The target is a heavy-metal-associated domain-containing protein from Nocardiaceae, possibly one domain of a longer chain. Its binding site is an exposed β-strand edge beside a glutamate-rich helix, and the binder is an 80-residue miniprotein.

Target sequence: MFTSNYRVTGMTCGHCEASITEEVGELAEVESMVVSAASGTLTVVGTPALHESDVIAAVRQAGYSAVADPSSSHHS

Starting binder sequence: QSRRARRRSMRRYRRRWLRGGRLEEIEVLFGENIVIIEAPGLGLIFERASSEMQAMVRRIVETEESAEAAIRAIRRLLFR

Computed backbone of the complex, before any changes:
């Protein structure tokens, strides 16, 4: 399992968190995630097959923008 | 379309605590091998979780004295 972190812009309400969770949770490679509108962060734990681009696209599908945090790619 | 229906079709368990005139609430949604937890200061957690894990989450929310205690126990369970 690999942990990856993203900074998400545009999250201003609780509906943002639910929308992101629904879109990112559709990715079969995602095992867990924590999204916080208060801190503007998304942390995803997934299989090695998970691509950062898929997560970013899912966040965009939910209506927001994400960038990967380059300091955050760790094996777990 | 189906995204809202999925969330609404999950079993919802919600508990509220009254602390010093403030209402604190934890909401948990249970689906097939999925748990979603929303709580003050925690954000929103999605976890693929067995029925055993789901039962542990439910027990924590049912039995803890406060939202803060429940959040602490959930963190220990999920983010060891």
């Amino acid at each position: 399992m690999f942990t990856s972190n993203y900074r998400v812009t545009g999250m201003t309400c609780g509906h943002c968190e639910a929308s992101i969770t629904e879109e990112v949770g559709e990715l079969a490679e995602v095992e867990s995630m924590v999204v916080s509108a208060a801190s503007g962060t998304l942390t995803v734990v997934g299989t090695p097959a998970l691509h950062e681009s898929d997560v970013i696209a899912a966040v965009r599908q939910a209506g927001y923008s994400a960038v990967a945090d380059p300091s955050s790619s760790h094996h777990s | 379309q189906s995204r809202r229906a999925r969330r609404r079709s999950m079993r919802r368990y919600r508990r509220r605590w009254l602390r010093g005139g403030r209402l604190e609430e934890i909401e948990v949604l249970f689906g097939e091998n999925i748990v979603i937890i929303e709580a003050p200061g925690l954000g929103l957690i999605f976890e693929r979780a067995s029925s055993e894990m789901q039962a542990m989450v439910r027990r924590i929310v049912e039995t803890e004295e406060s939202a803060e205690a429940a959040i602490r126990a959930i963190r220990r369970l999920l983010f060891r």

The binder's fourth strand pairs with the target's edge through backbone hydrogen bonds to target Glu31, Met33 and Val35, while its first helix lies against target Glu22, Glu23 and Glu26. All structures and binding outcomes here are computed, and none has been measured. Each mutant is compared with the parent sequence, meaning the best design up to that point.

Binder Phe46 rests against target Thr21, Gly25 and Met33, between helix and strand, and the first mutant carries Phe46→Val. It is predicted to bind far more weakly, and no reliable bound structure emerges. A short, branched valine probably cannot fill the space that the ring occupies.

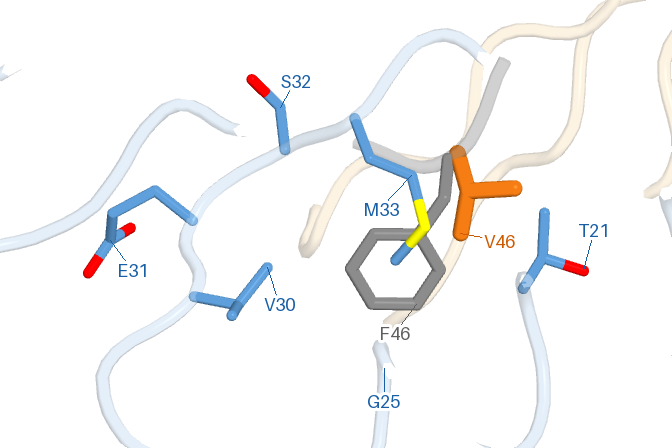
Phe46→Val, with the old side chain in gray, the new one in orange and target residues, including Thr21, Gly25 and Met33, in blue. Only one of the repeated predictions is pictured each time, with dashes for its possible hydrogen bonds; only those that persist from model to model count as bonds in the text.

Leu44→Gly, Ile45→Leu and Phe79→Met are made together. Binder Leu44 touches target Glu17, Ala18 and Thr21, and the other two residues touch target Val34. Computed binding goes down sharply, leaving the binder's placement uncertain. Glycine removes a packing side chain and may loosen the strand, although its effect is not isolated.

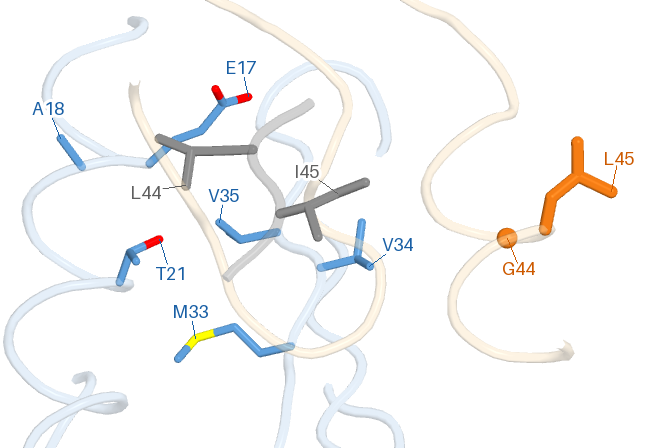
Leu44→Gly and Ile45→Leu, overlaid on the parent's pose near target Glu17, Ala18, Thr21 and Val34.

Arg3→Leu replaces a first-helix residue that contacts target Glu22 and forms a salt bridge with Glu23. The mutation is predicted to be beneficial, and this mutant becomes the parent sequence. Leu3 lies against target Glu22, Gly25 and Glu26, with a backbone hydrogen bond to Glu26. Binder Arg6 loses its salt bridge to that glutamate, but target Glu22 gains packing from binder Arg4 and a salt bridge from Arg7. Leucine seems to suit the flat surface at Gly25, leaving nearby arginines to complement the charge.

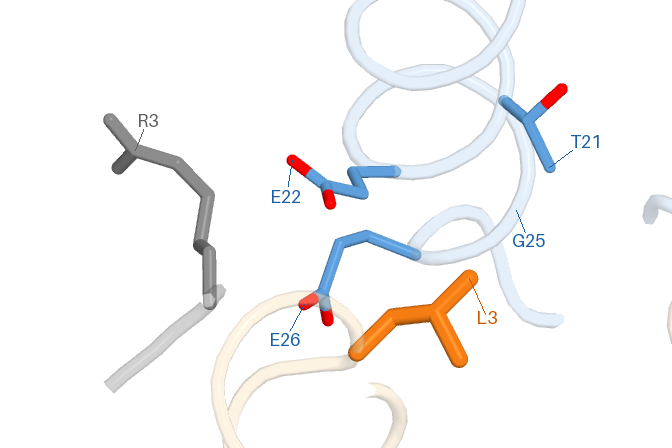
Arg3→Leu near target Glu22, Gly25 and Glu26, with the old binder overlaid on the new pose.

Binder Arg48 donates hydrogen bonds to the backbone of target Gly25, Leu27 and Val30, where the helix ends, and also contacts Glu31. Arg48→Lys is predicted to be neutral, so arginine stays. Lysine reaches the backbone of target Ala28 and Val30 and keeps the Glu31 contacts, suggesting that either long, cationic donor can serve this cluster of carbonyls.

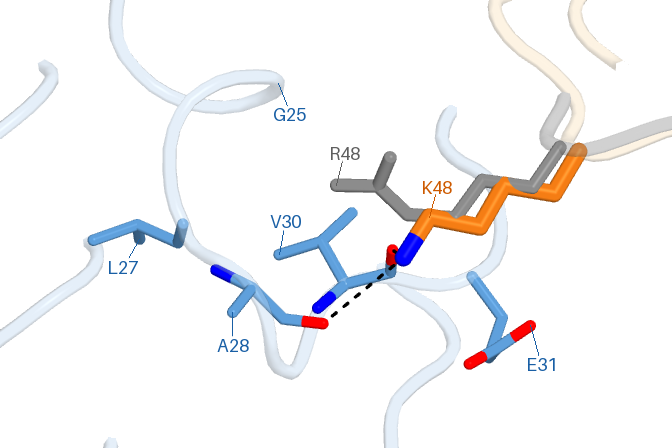
Arg48→Lys beside target Gly25, Leu27, Ala28, Val30 and Glu31.

Another mutant combines Leu3→Ser, Arg22→Glu and Phe46→Ala. Binder Leu3 and Phe46 both meet the target helix, whereas binder Arg22 has no persistent contact. The combination is computed to be strongly unfavorable and yields no well-defined complex. Losing the ring could be enough, given the valine result, but the other mutations may contribute.

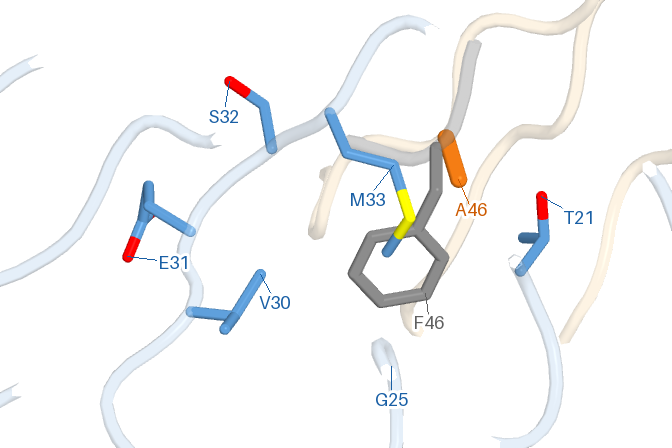
Phe46→Ala among target Thr21, Gly25, Val30 and Met33.

Leu3→Lys, Arg4→Thr and Ile36→Asn alter two binder residues that touch target Glu22 and a third-strand residue with no regular target partner. Computed binding drops steeply, and no dependable pose is found. A positive charge near the acidic helix is apparently not sufficient. Lost helix packing or a disturbed binder fold could each be responsible.

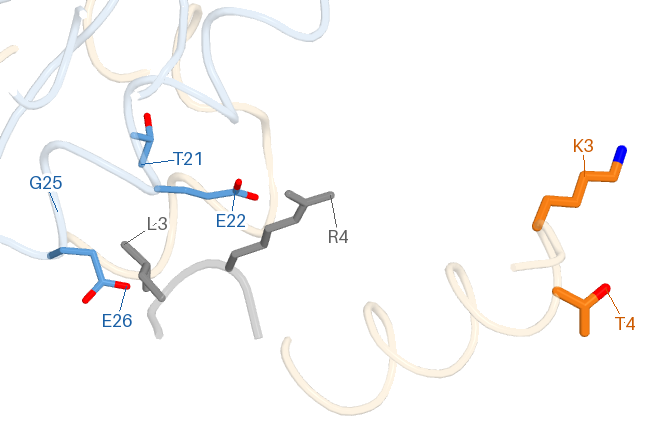
Leu3→Lys and Arg4→Thr, placed on the parent's pose beside target Glu22, Gly25 and Glu26.

Ile36→Asn appears again with Leu42→Trp and Arg48→Ile. Binder Leu42 only grazes target Val34, Val35 and Ser36, while binder Arg48 engages the carbonyls at the helix end. This mutant is predicted to bind much more weakly, with no settled orientation. Isoleucine cannot make the side-chain hydrogen bonds of arginine or lysine, which is one plausible cause among the three mutations.

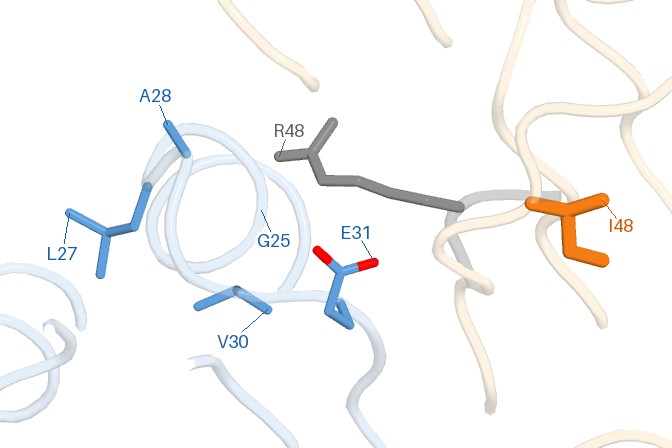
Arg48→Ile, superposed on the parent's pose near target Gly25, Leu27, Val30 and Glu31.

Gly43→Ala adds a methyl group where the binder lightly brushes target Glu17, Val35 and Ser36. The mutation is predicted to be strongly deleterious. Ala43 makes a backbone hydrogen bond with target Val35, and binder Gly41 and Leu42 gain hydrogen bonds too, but the binder shifts and its Leu3 and Arg7 lose contact with target Glu22. The original arrangement may depend on glycine's small size or backbone freedom.

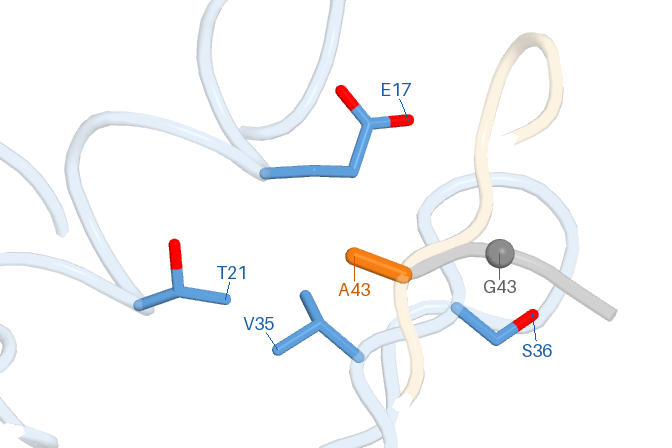
Gly43→Ala next to target Glu17, Thr21, Val35 and Ser36.

Leu44→Met, Ile74→Leu and Phe79→Met change, respectively, a contact with the target helix, a third-helix residue without a lasting target contact, and a contact with target Val34. The mutant is predicted to bind more tightly, and all three mutations enter the parent sequence. Met44 still touches target Glu17, Ala18 and Thr21, Met79 still touches Val34, and Leu74 gains no partner. The contacts therefore do not explain the improvement.

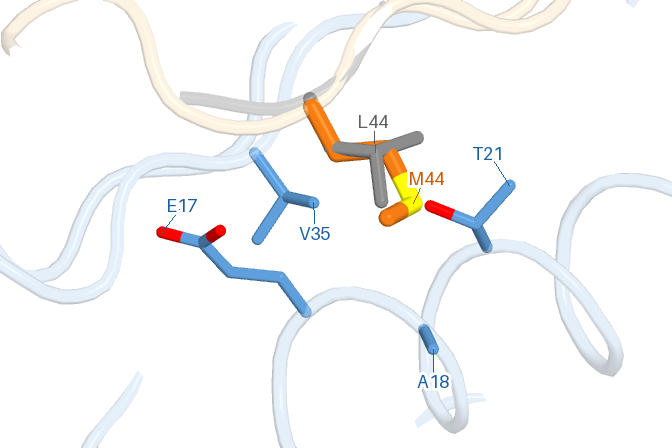
Leu44→Met against target Glu17, Ala18, Thr21 and Val35.

Met44→Glu, Ile45→Met and Glu47→Lys all fall on the pairing strand, at residues that touch the target's helix, Val34 and Ser32, respectively. Computed binding goes down greatly, and the complex has no trustworthy geometry. A carboxylate near target Glu17 is a reasonable suspect, but this mutant cannot separate the three effects.

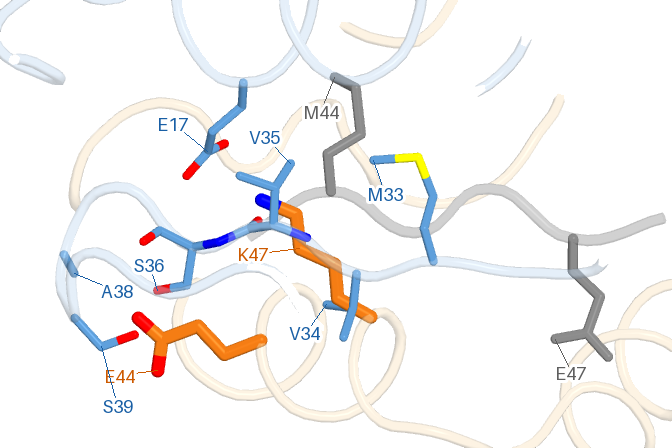
Met44→Glu and Glu47→Lys, overlaid on the parent's pose with target Glu17, Met33, Val34 and Val35.

Met44→Glu alone replaces the side chain lying on target Glu17, Ala18 and Thr21. It is computed to be highly unfavorable, again without a reliable pose. This mutation is thus sufficient for a large loss, probably because it partly buries a negative charge beside another.

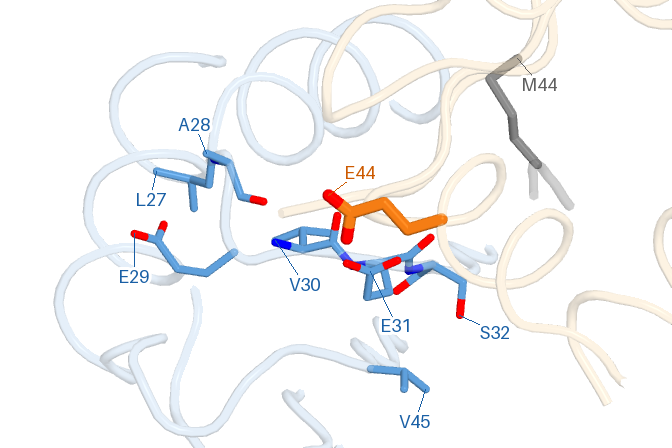
Met44→Glu, placed on the parent's pose, with target residues including Leu27, Val30, Glu31 and Ser32.

Binder Glu47 lies against target Ser32, and Glu47→Ala trims it to a methyl group. Computed binding goes up greatly, and the mutation joins the parent sequence. Ala47 keeps the contact, binder Leu78 gains a backbone hydrogen bond to target Ser32, and binder Met79 now also touches Ser32 and Met33. A like-charge approach between binder Glu38 and target Glu17 disappears as well. The smaller side chain appears to let the binder's C-terminal end close onto the target strand.

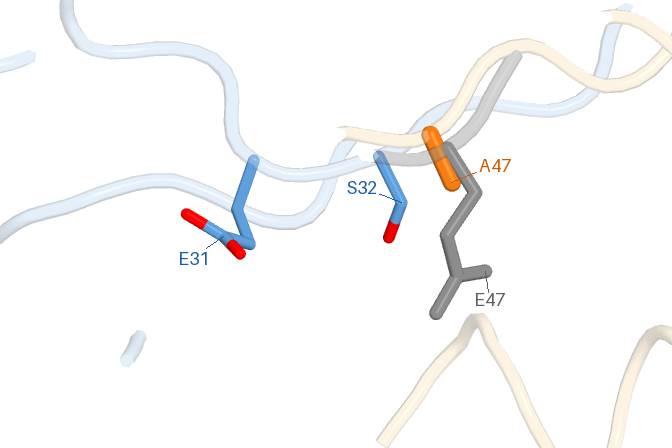
Glu47→Ala beside target Glu31 and Ser32.

Phe46→Met comes with Ala67→Pro and Arg76→Ala. The ring at this stage touches target Thr21, Gly25, Val30 and Met33, while the two third-helix residues make no sustained contact. The set is predicted to be neutral and is not kept. Met46 retains all these partners except Val30, so a long, flexible hydrophobic chain can apparently stand in for the ring.

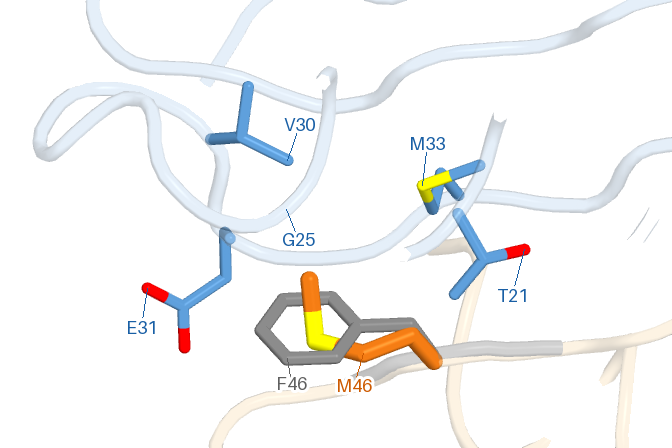
Phe46→Met among target Thr21, Gly25, Val30 and Met33.

Ala47→Met lengthens the binder side chain facing target Ser32. The mutant is predicted to bind far more weakly. Met47 still touches the serine, but binder Leu78 and Met79 lose their added contacts, and binder Glu38 again approaches target Glu17. Because uncharged methionine behaves much like glutamate, bulk is the likelier problem at this position.

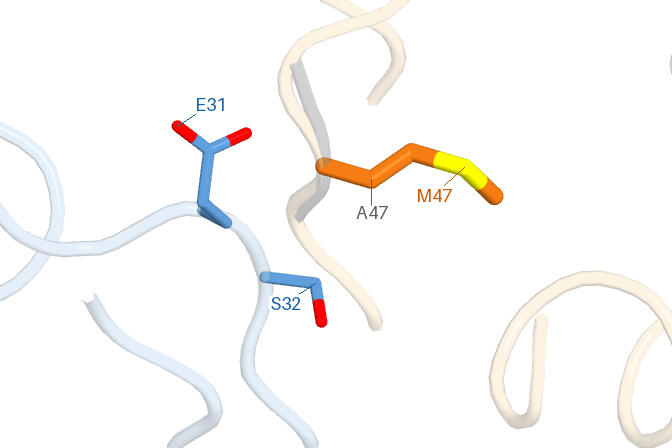
Ala47→Met beside target Glu31 and Ser32.

Gly43→Ala is next combined with Met44→Leu and Arg75→Leu. Binder Met44 sits on the target helix, Gly43 makes only glancing contacts, and Arg75 skims target Val34 and Thr43. The combination is predicted to be deleterious. The binder shifts so that its Leu42, Leu44 and Leu75 meet target Val34, while Ile45 leaves that residue and Phe46 leaves target Thr21 and Gly25. Ala43 again pairs with target Val35, which suggests that it drives the displacement.

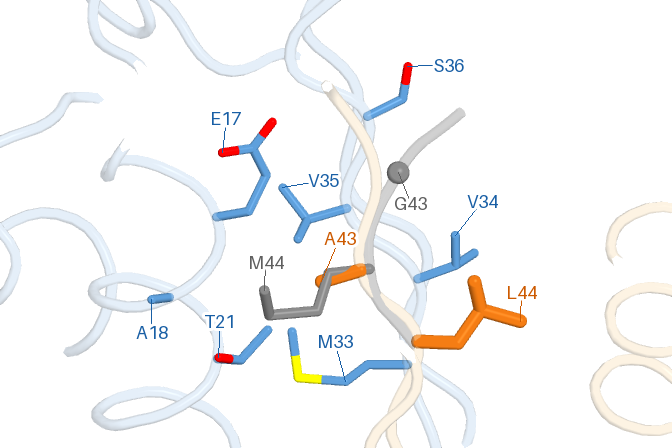
Met44→Leu and Gly43→Ala near target Glu17, Thr21, Val34 and Val35.

Arg4→Pro, Ile45→Gln and Phe46→Ile alter binder residues that touch, respectively, target Glu22, target Val34 and the groove between the target's helix and strand. Together they are computed to be very unfavorable. Pro4 and Gln45 keep their partners, but Ile46 no longer reaches target Gly25 or Val30, and binder Leu3 loses contact with target Gly25 and Glu26. Like valine, β-branched isoleucine may be too short for the groove, although proline could also distort the first helix.

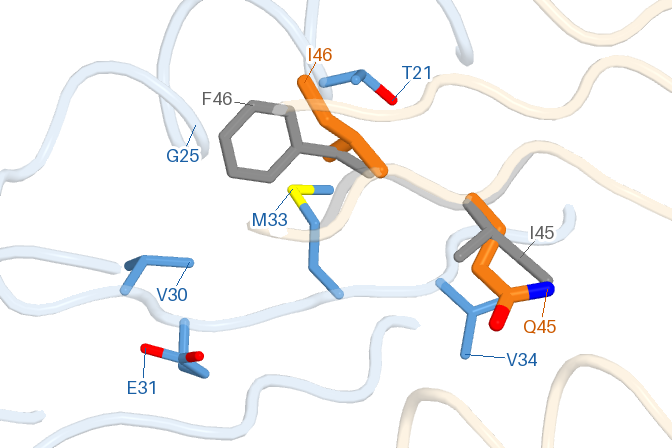
Phe46→Ile and Ile45→Gln near target Thr21, Gly25, Met33 and Val34.

Met44→Leu by itself puts the starting residue opposite target Glu17, Ala18 and Thr21. Computed binding is essentially unchanged, and methionine stays. Leucine makes the same contacts, so the two seem interchangeable. The earlier gain that accompanied Leu44→Met may therefore owe more to Ile74→Leu or Phe79→Met, though neither is tested alone.

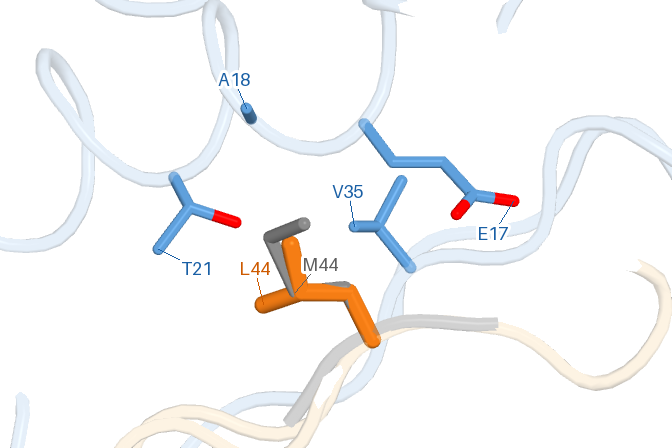
Met44→Leu against target Glu17, Ala18, Thr21 and Val35.

Ile45→Met exchanges the branched side chain on target Val34 for an unbranched one. The mutation is predicted to be neutral and is not carried forward. Met45 keeps the contact, binder Leu42 joins it on Val34, and binder Arg48 gains a hydrogen bond to the backbone of target Gly25. This position appears to accept either hydrophobic shape.

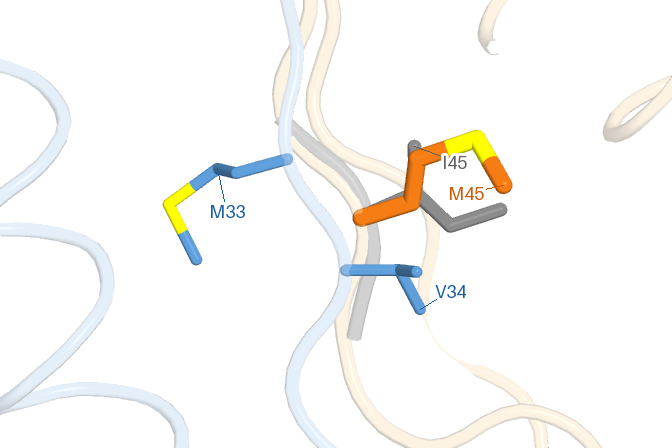
Ile45→Met beside target Met33 and Val34.

The best design in the series carries Arg3→Leu, Leu44→Met, Glu47→Ala, Ile74→Leu and Phe79→Met. It is predicted to bind far more tightly than the starting binder, through a well-defined interface.

Best binder sequence: QSLRARRRSMRRYRRRWLRGGRLEEIEVLFGENIVIIEAPGLGMIFARASSEMQAMVRRIVETEESAEAAIRALRRLLMR

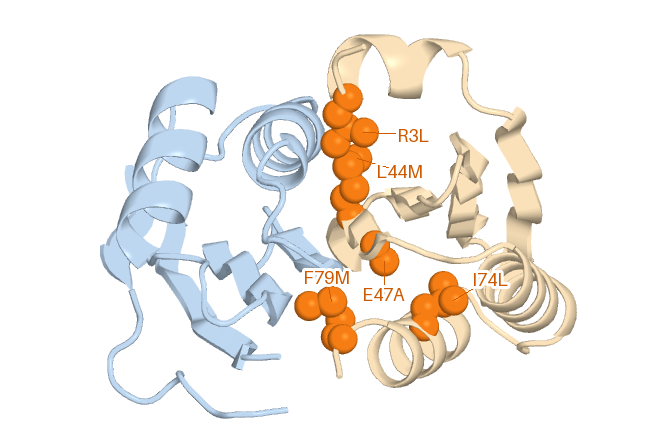
The whole final complex, with the target pale blue, the binder pale orange and the side chains that differ from the start as orange spheres.

Against this target, the predictions favor a binder strand paired with the backbone of target Glu31, Met33 and Val35. Along that strand they favor leucine or methionine at position 44, isoleucine or methionine at 45, phenylalanine or methionine reaching into the groove at 46, and arginine or lysine at 48 for the carbonyls at the helix end. Alanine is preferred at 47, where it seems to leave room for binder Leu78 and Met79 to approach target Ser32. Opposite the acidic helix, the favored arrangement is leucine at binder position 3 with arginines nearby. The predictions disfavor alanine in place of binder Gly43, glutamate at 44, a short or β-branched side chain at 46, and a long one at 47.